The surface covered by the binder was a largely helical patch, with exposed leucine, isoleucine and methionine side chains bordered by polar and charged residues and adjoining loops. It belonged to a DUF2087 domain-containing protein from Lactobacillus, of which the sequence shown may be a single domain. The binder was a 90-residue minibinder that met this patch with two helices.

Target sequence: MENKELLMRYIDADGVVKVWPGKAKNRLMILQYLATKFEPVKKYSEQEVNLILMRYVADYVTRRRDLIENHLLKRTDDGRIYWLNEEN

Starting binder sequence: DKASATIIIEIDKKSPKVTVNASEAFKRFIKPVLELLVENLKDLLERGAGKEAHEAVVQAFASWLESKGYTVKPKVEVTKDSVRVVLEIN

This is the structural model for those sequences.
């Protein structure tokens, strides 16, 4: 599938997101890429999520919210625990 | 008021050296987040990232500790092949 080639427009050789896409479908592909950096079943604190995301994107706070809003990550209401949404 | 901790992270060529002068309880508390900080710094060094990128990661760690009630004074030194971070925590 050409998703890998399309993602290379936005992600550099080190795996860092260099460009935030203008179209929602491309944004979702970037968020799905970021979600792959989390292990199934594992629970994370918010700061652990932040530091994982910081390896791959500069605007990690916004991307963390995007991951929740797009149902790729789940969290408790108080934000103390995050985990990968495995039903996607 | 003299309860303090010091974290020293030194990364060059081969592997990180991490020194933590703190109580065992504090070491256990920070361990998972500190390990991620070290991985971030290692990645940045391997990519040839500048001082600003290293400082941003260190500041995120410092801000986290400040949210827990600590005062953190970070120092970050970056060369082509190394990074040294000292965190003084009170």
């Amino acid at each position: 599938m050409e998703n890998k080639e399309l993602l290379m427009r936005y992600i550099d050789a080190d795996g860092v997101v260099k460009v935030w896409p203008g179209k929602a479908k491309n944004r979702l592909m970037i968020l799905q890429y970021l979600a792959t950096k989390f292990e199934p079943v594992k629970k994370y604190s918010e700061q652990e999520v932040n530091l994982i995301l910081m390896r791959y994107v500069a605007d990690y706070v916004t991307r963390r919210r995007d991951l929740i809003e797009n149902h790729l990550l789940k969290r408790t209401d108080d934000g103390r625990i995050y985990w990968l949404n495995e039903e996607n | 008021d003299k309860a303090s901790a010091t974290i020293i992270i030194e990364i060059d060529k081969k592997s990180p050296k991490v020194t933590v002068n703190a109580s065992e309880a504090f070491k256990r508390f920070i361990k998972p987040v500190l390990e991620l900080l070290v991985e971030n710094l290692k990645d940045l060094l391997e990519r040839g990232a500048g001082k600003e990128a290293h400082e941003a990661v260190v500041q995120a760690f410092a801000s986290w500790l400040e949210s827990k009630g600590y005062t953190v004074k970070p120092k970050v030194e970056v060369t082509k092949d190394s990074v040294r971070v000292v965190l003084e925590i009170n």

All structures and binding outcomes described here were computed, and none was measured. Each trial introduced mutations into the reference, meaning the best binder up to that point, initially the starting design.

Trial 1 tested R47H in binder helix 1, where Arg47 lay against target Asp14 and Val16 and hydrogen-bonded to the backbone of target Arg55. Predicted binding versus the reference was much weaker. The variant could not be placed reliably on the target. Histidine, shorter and mostly uncharged, probably lacked the reach of arginine.

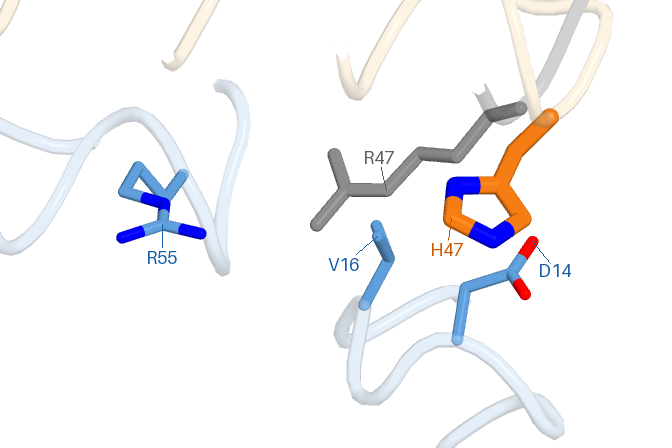
R47H near target Asp14, Val16 and Arg55, with the old side chain in gray, the new one in orange and target residues in blue. In every panel, a dashed line is a polar contact in that particular model; some don't hold up in repeat predictions, and the text doesn't count them.

Trial 2 introduced D43S/A60T. Binder Asp43 had formed a salt bridge with target Arg55, while Ala60, on binder helix 2, touched target Met54 and hydrogen-bonded through its backbone to target Gln47. In the prediction, this variant seemed to bind far more strongly, and it became the reference. Ser43 rested against target Arg55, and Thr60 against target Gln47, Leu51 and Met54. Among other shifts, binder Val33 reached target Glu48, and binder Arg47 retained only target Val16. Threonine may have filled space left by alanine, although neither mutation was tested alone.

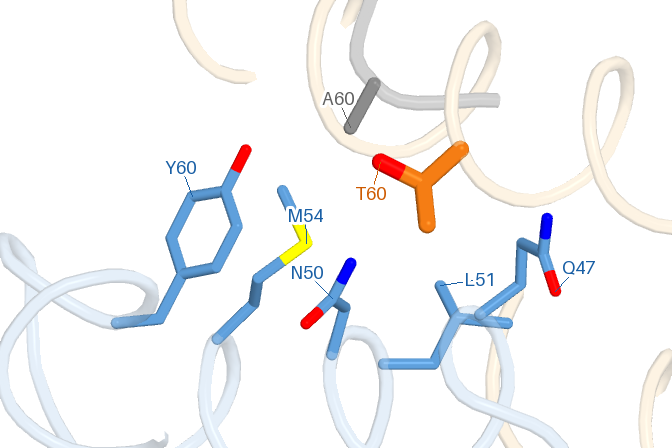
A60T with target Gln47, Asn50, Leu51, Met54 and Tyr60.

In trial 3, L36Y/W64N replaced a leucine that contacted target Leu51 and Ile52 and a tryptophan that lay against target Gln47. The computed call was far worse. The binder shifted, with Tyr36 hydrogen-bonding to target Lys42 and keeping Ile52, and Asn64 bonding to target Ser45 and keeping Gln47. The new polar contacts apparently did not repay the lost nonpolar packing, but the two mutations could not be separated.

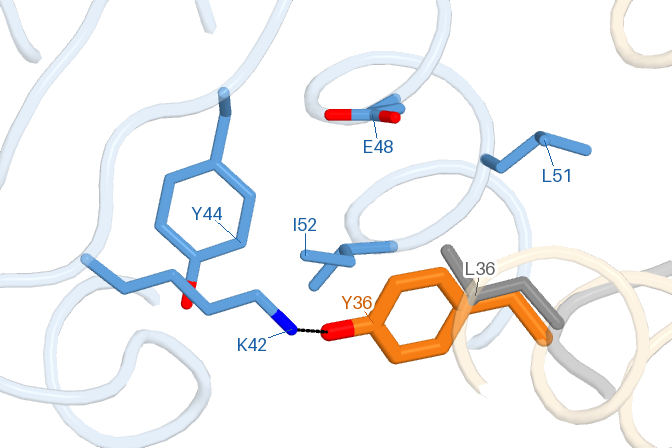
L36Y with target Lys42, Tyr44, Glu48, Leu51 and Ile52.

Trial 4, V57A, shortened a helix 2 side chain that touched target Met54. Against the reference, predicted binding was about equivalent, and valine was retained. Ala57 only grazed target Leu51 and Met54, suggesting that the extra bulk of valine contributed little.

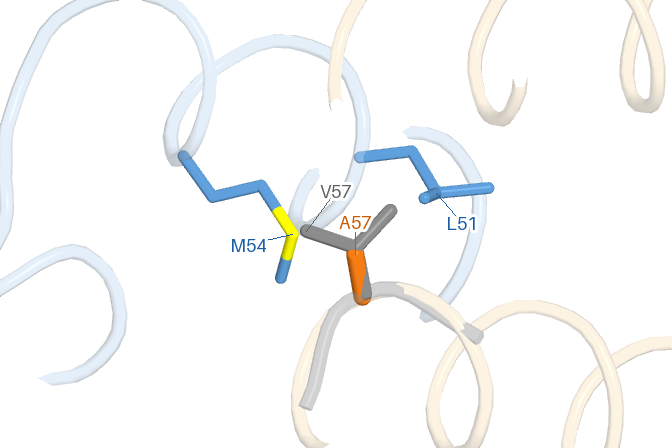
V57A beside target Leu51 and Met54.

Trial 5 applied L36R/R47F, where binder Leu36 had covered target Leu51 and Ile52 and binder Arg47 had touched target Val16. The modelled variant appeared to bind far less strongly than the reference. No dependable arrangement of the complex emerged. A charge facing hydrophobic residues, the loss of arginine at position 47, or both could have been responsible.

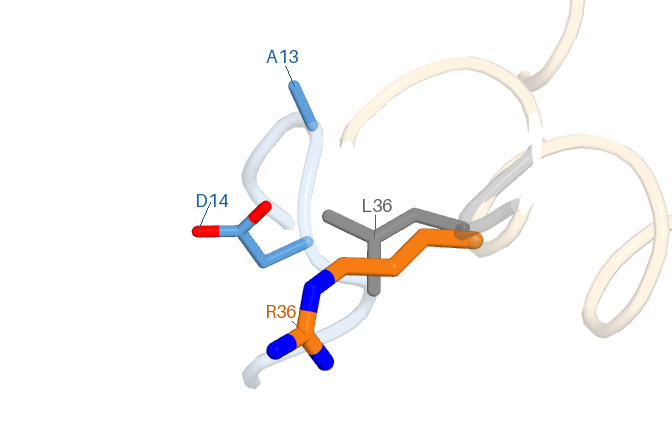
L36R with target Ala13 and Asp14, the reference binder superimposed on the variant's pose.

Trial 6 examined R47F alone, again replacing the arginine next to target Val16. The prediction was again far worse. The binding geometry was uncertain, so this mutation sufficed to unsettle the model, leaving the effect of L36R unknown. As with histidine, a rigid ring seemed a poor substitute for a long, flexible, positive side chain.

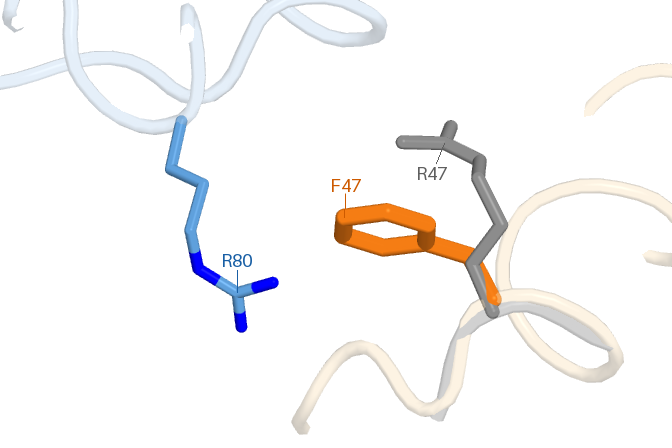
R47F with target Arg80, the reference binder superimposed on the variant's pose.

In trial 7, T60L altered the threonine seated among target Gln47, Leu51 and Met54. Relative to the reference, computed binding was much weaker. New contacts could not be assigned with confidence. Although leucine would ordinarily suit hydrophobic neighbours, it may have been too large for a site that accommodated alanine and threonine.

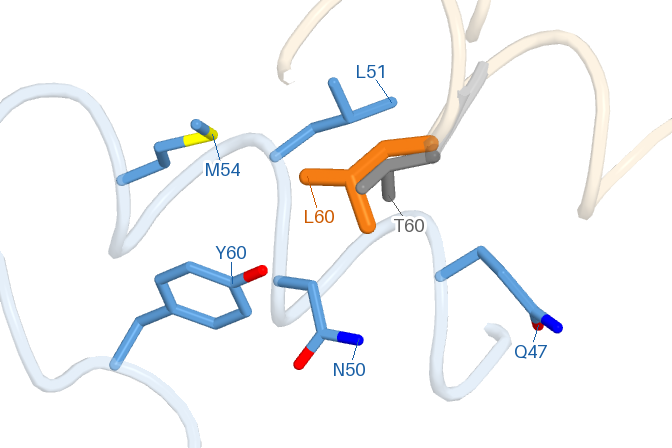
T60L among target Gln47, Asn50, Leu51, Met54 and Tyr60.

Trial 8 tested N40K/T60M. Binder Asn40 had hydrogen-bonded to the target backbone at Leu51 and Arg55 and leaned on Met54 and Arg55, while binder Thr60 contacted target Gln47, Leu51 and Met54. The variant was predicted to bind far less strongly than the reference. It had no well-defined position on the target. Both replacements were longer and might have crowded the interface, though neither could be singled out.

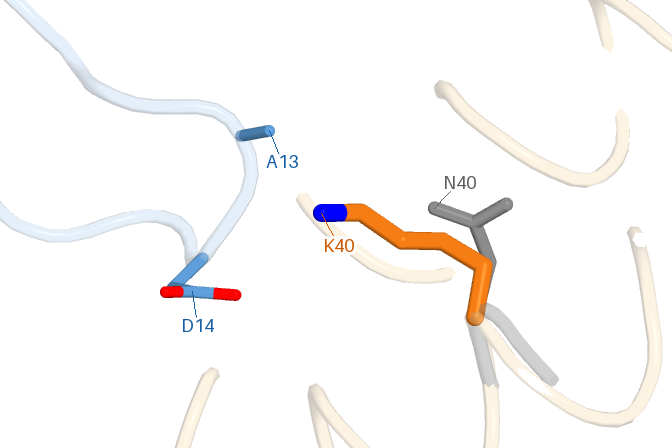
N40K with target Ala13 and Asp14, the reference binder overlaid on the variant's pose.

Trial 9, V33W/W64S, changed the binder residues touching target Glu48 and Gln47, respectively. The modelled call was far worse. No trustworthy complex was obtained, so added bulk on helix 1 and the loss of a broad aromatic surface on helix 2 both remained possible causes.

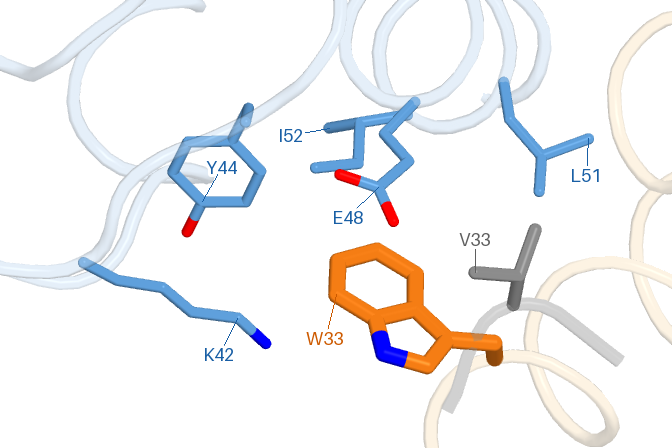
V33W with target Lys42, Tyr44, Glu48, Leu51 and Ile52.

In trial 10, E46K reversed the charge of a helix 1 residue that had no persistent contact with the target. Predicted binding versus the reference was stronger, and E46K was carried forward with D43S/A60T. Lys46 formed a salt bridge with target Asp14, binder Ser43 gained a hydrogen bond to the same aspartate, and binder Phe61 met target Leu51. Replacing a negative charge with a positive one near this acidic loop residue probably explained the gain.

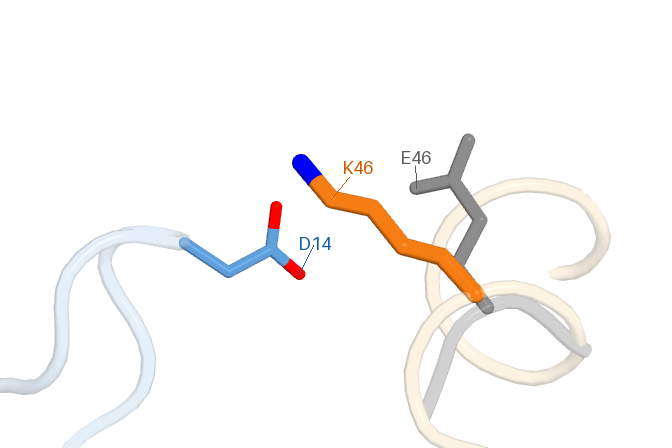
E46K beside target Asp14.

Trial 11, F61L, replaced the helix 2 phenylalanine that now rested on target Leu51. As modelled, the variant seemed to bind much less strongly than the reference. Leu61 made only marginal contact with that leucine, and binder Val33 lost target Glu48. Hydrophobic character alone was apparently insufficient without the size and shape of the ring.

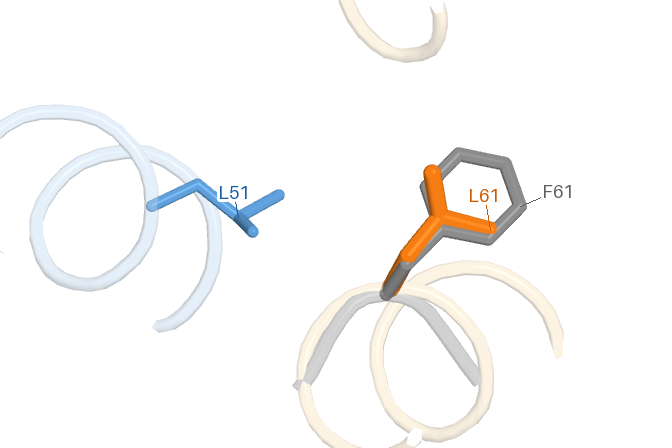
F61L beside target Leu51.

Trial 12 introduced A56D at a helix 2 alanine that just brushed target Met54. The computed call was no appreciable difference, and the reference stood. Asp56 lay against target Met54 and hydrogen-bonded to target Tyr60. The cost of partly removing water from a carboxylate may have cancelled the benefit of these contacts.

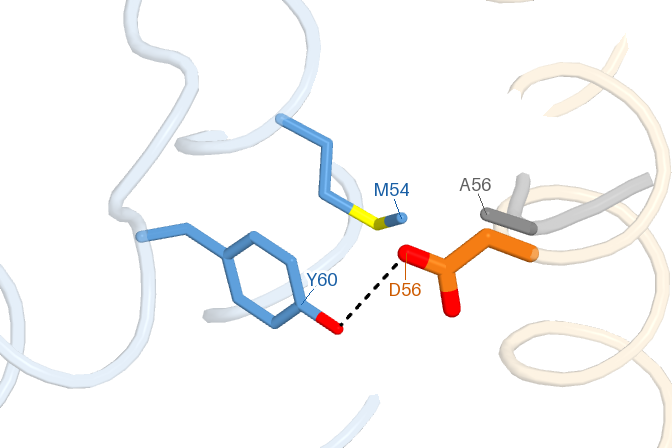
A56D with target Met54 and Tyr60.

Trial 13 tested S43Y/W64N. Binder Ser43 had hydrogen-bonded to target Asp14 and touched Arg55, and binder Trp64 by then covered target Gln47 and Glu48. Compared with the reference, expected binding was much weaker. Tyr43 lay against target Asp14 and Val16, while binder Arg47 lost its contact with that valine. Asn64 kept the tryptophan's neighbours and hydrogen-bonded to target Ser45 and Glu48, and binder Lys68 formed a salt bridge with the latter. Tyrosine may have displaced the arginine, or the tryptophan's surface may have been missed; the pair did not distinguish these explanations.

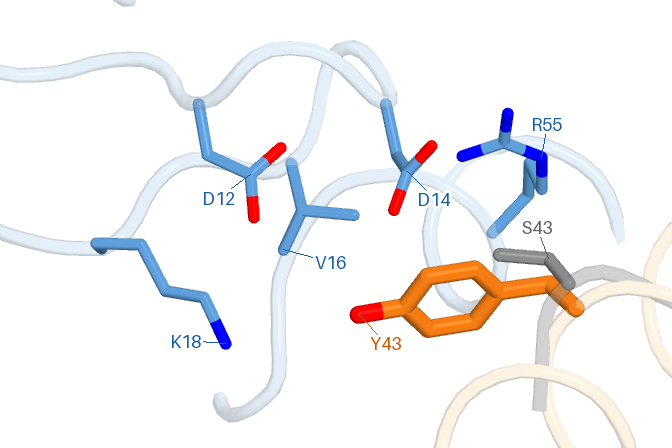
S43Y with target Asp12, Asp14, Val16, Lys18 and Arg55.

Trial 14 examined V33W alone, at the valine adjoining target Glu48. This variant appeared, in the model, to bind far less strongly than the reference. Trp33 spread across target Tyr44, Glu48, Leu51 and Ile52, and binder Leu36 and Glu39 picked up target Arg55. However, binder Asn40 exchanged its hydrogen bonds to the target backbone at Leu51 and Arg55 for bonding at Met54, and binder Ser43 lost target Asp14. The large ring probably forced helix 1 into a less favorable seating despite its added contacts.

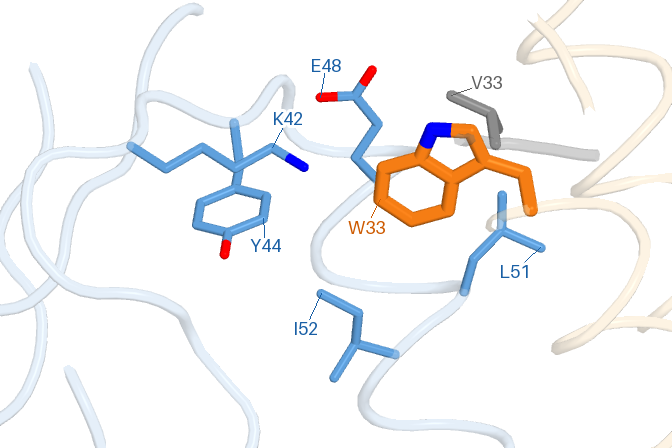
V33W among target Lys42, Tyr44, Glu48, Leu51 and Ile52.

In trial 15, R47M placed a flexible, neutral side chain where arginine had touched target Val16. The predicted call was worse. Met47 found no lasting partner on the target, and the hydrogen bond from binder Ser43 to target Asp14 disappeared. The penalty was smaller than those of histidine and phenylalanine against earlier references, but all three suggested that arginine's length and charged tip mattered here.

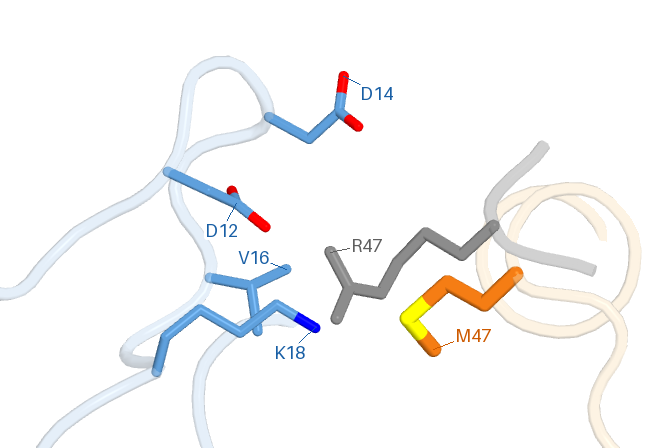
R47M with target Asp12, Asp14, Val16 and Lys18.

Trial 16, V57M, lengthened the side chain facing target Met54. Modelled binding versus the reference was weaker. Met57 kept that contact and binder Lys46 settled against target Asp14, but hydrogen bonds were lost from binder Asn40 to the target Arg55 backbone and from binder Ser43 to target Asp14. Binder Thr60 also parted from target Gln47. Since alanine had been tolerated, this site seemed to accept a smaller residue more readily than a larger one.

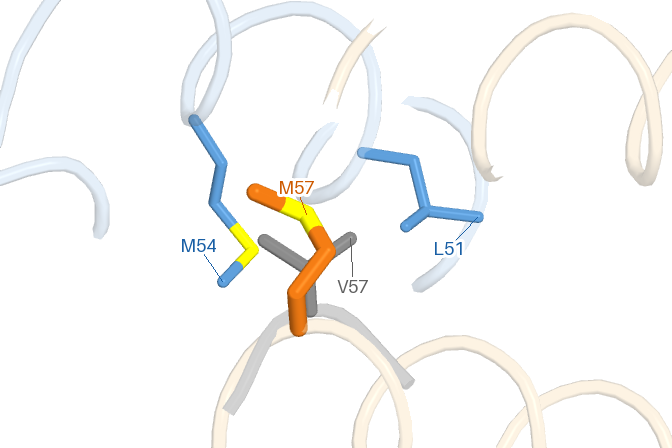
V57M beside target Leu51 and Met54.

Trial 17 applied N40A to the asparagine that hydrogen-bonded to the target backbone at Leu51 and Arg55 and touched Met54 and Arg55. The variant was predicted to bind more strongly and became the reference. Ala40 retained only target Met54, but binder Glu39 now lay along target Arg55 and formed a salt bridge with it. Binder Ser43 switched its hydrogen bond from target Asp14 to the Arg55 backbone. A small, helix-favoring residue may have let its neighbours engage the target well enough to outweigh the lost bonds.

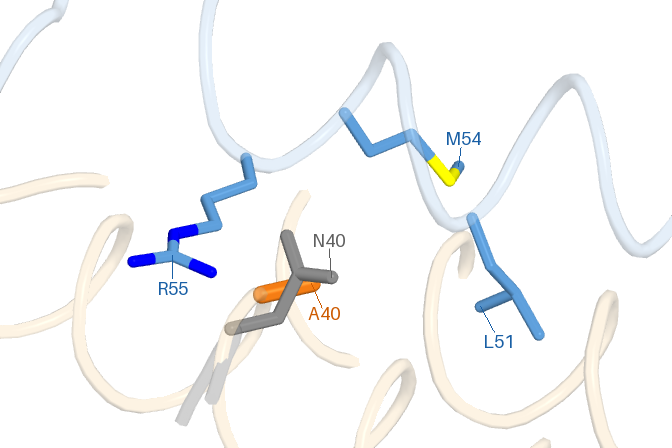
N40A with target Leu51, Met54 and Arg55.

Trial 18, Q59K, changed a helix 2 glutamine that made no consistent contact with the target. The computed call was essentially no difference, and the mutation was not kept. Lys59 likewise stayed clear of the target, so its charge presumably had no partner within reach.

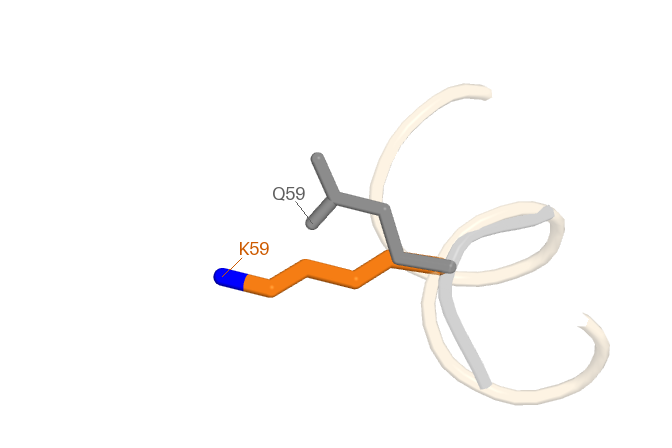
Q59K, with no target residue close enough to be drawn.

The best design overall was that of trial 17, carrying N40A/D43S/E46K/A60T. Its interface was modelled with confidence, and its predicted binding was far stronger than that of the starting design.

Final binder sequence: DKASATIIIEIDKKSPKVTVNASEAFKRFIKPVLELLVEALKSLLKRGAGKEAHEAVVQTFASWLESKGYTVKPKVEVTKDSVRVVLEIN

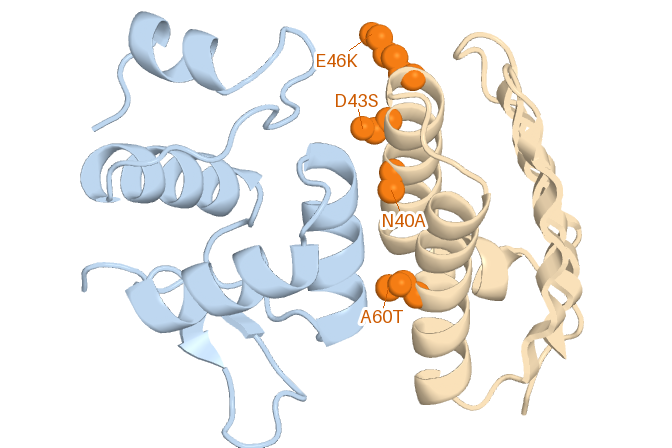
The whole final complex, with the target in pale blue, the binder in pale orange and side chains that differ from the start as orange spheres.

Taken together, the predictions favored a close, uncrowded fit over target Leu51, Ile52 and Met54, supplied by binder Leu36, Ala40, Val57, Thr60 and Phe61. They preferred the aromatic ring to leucine at binder position 61, alanine to asparagine at 40, valine or alanine at 57, and compact threonine at 60, although the gain from threonine was seen only together with Ser43. Binder Val33 and Trp64 covered the neighbouring edge at target Gln47 and Glu48. Every variant lacking binder Leu36 or Trp64 fared far worse, but each carried a second mutation, so the case for keeping them was indirect.

Around target Asp14, Val16 and Arg55, the predictions favored complementary polar chemistry on binder helix 1: lysine at 46 for the aspartate, glutamate at 39 for the arginine, and a small serine at 43 for that arginine's backbone. They also favored arginine at binder position 47, which in the final complex touched target Val16 and hydrogen-bonded to the target backbone at Met54 and Arg55. They disfavored replacing this arginine or enlarging the final side chains at binder positions 33, 57 and 60, and they gave no reward for extra contacts that came at the expense of the existing fit.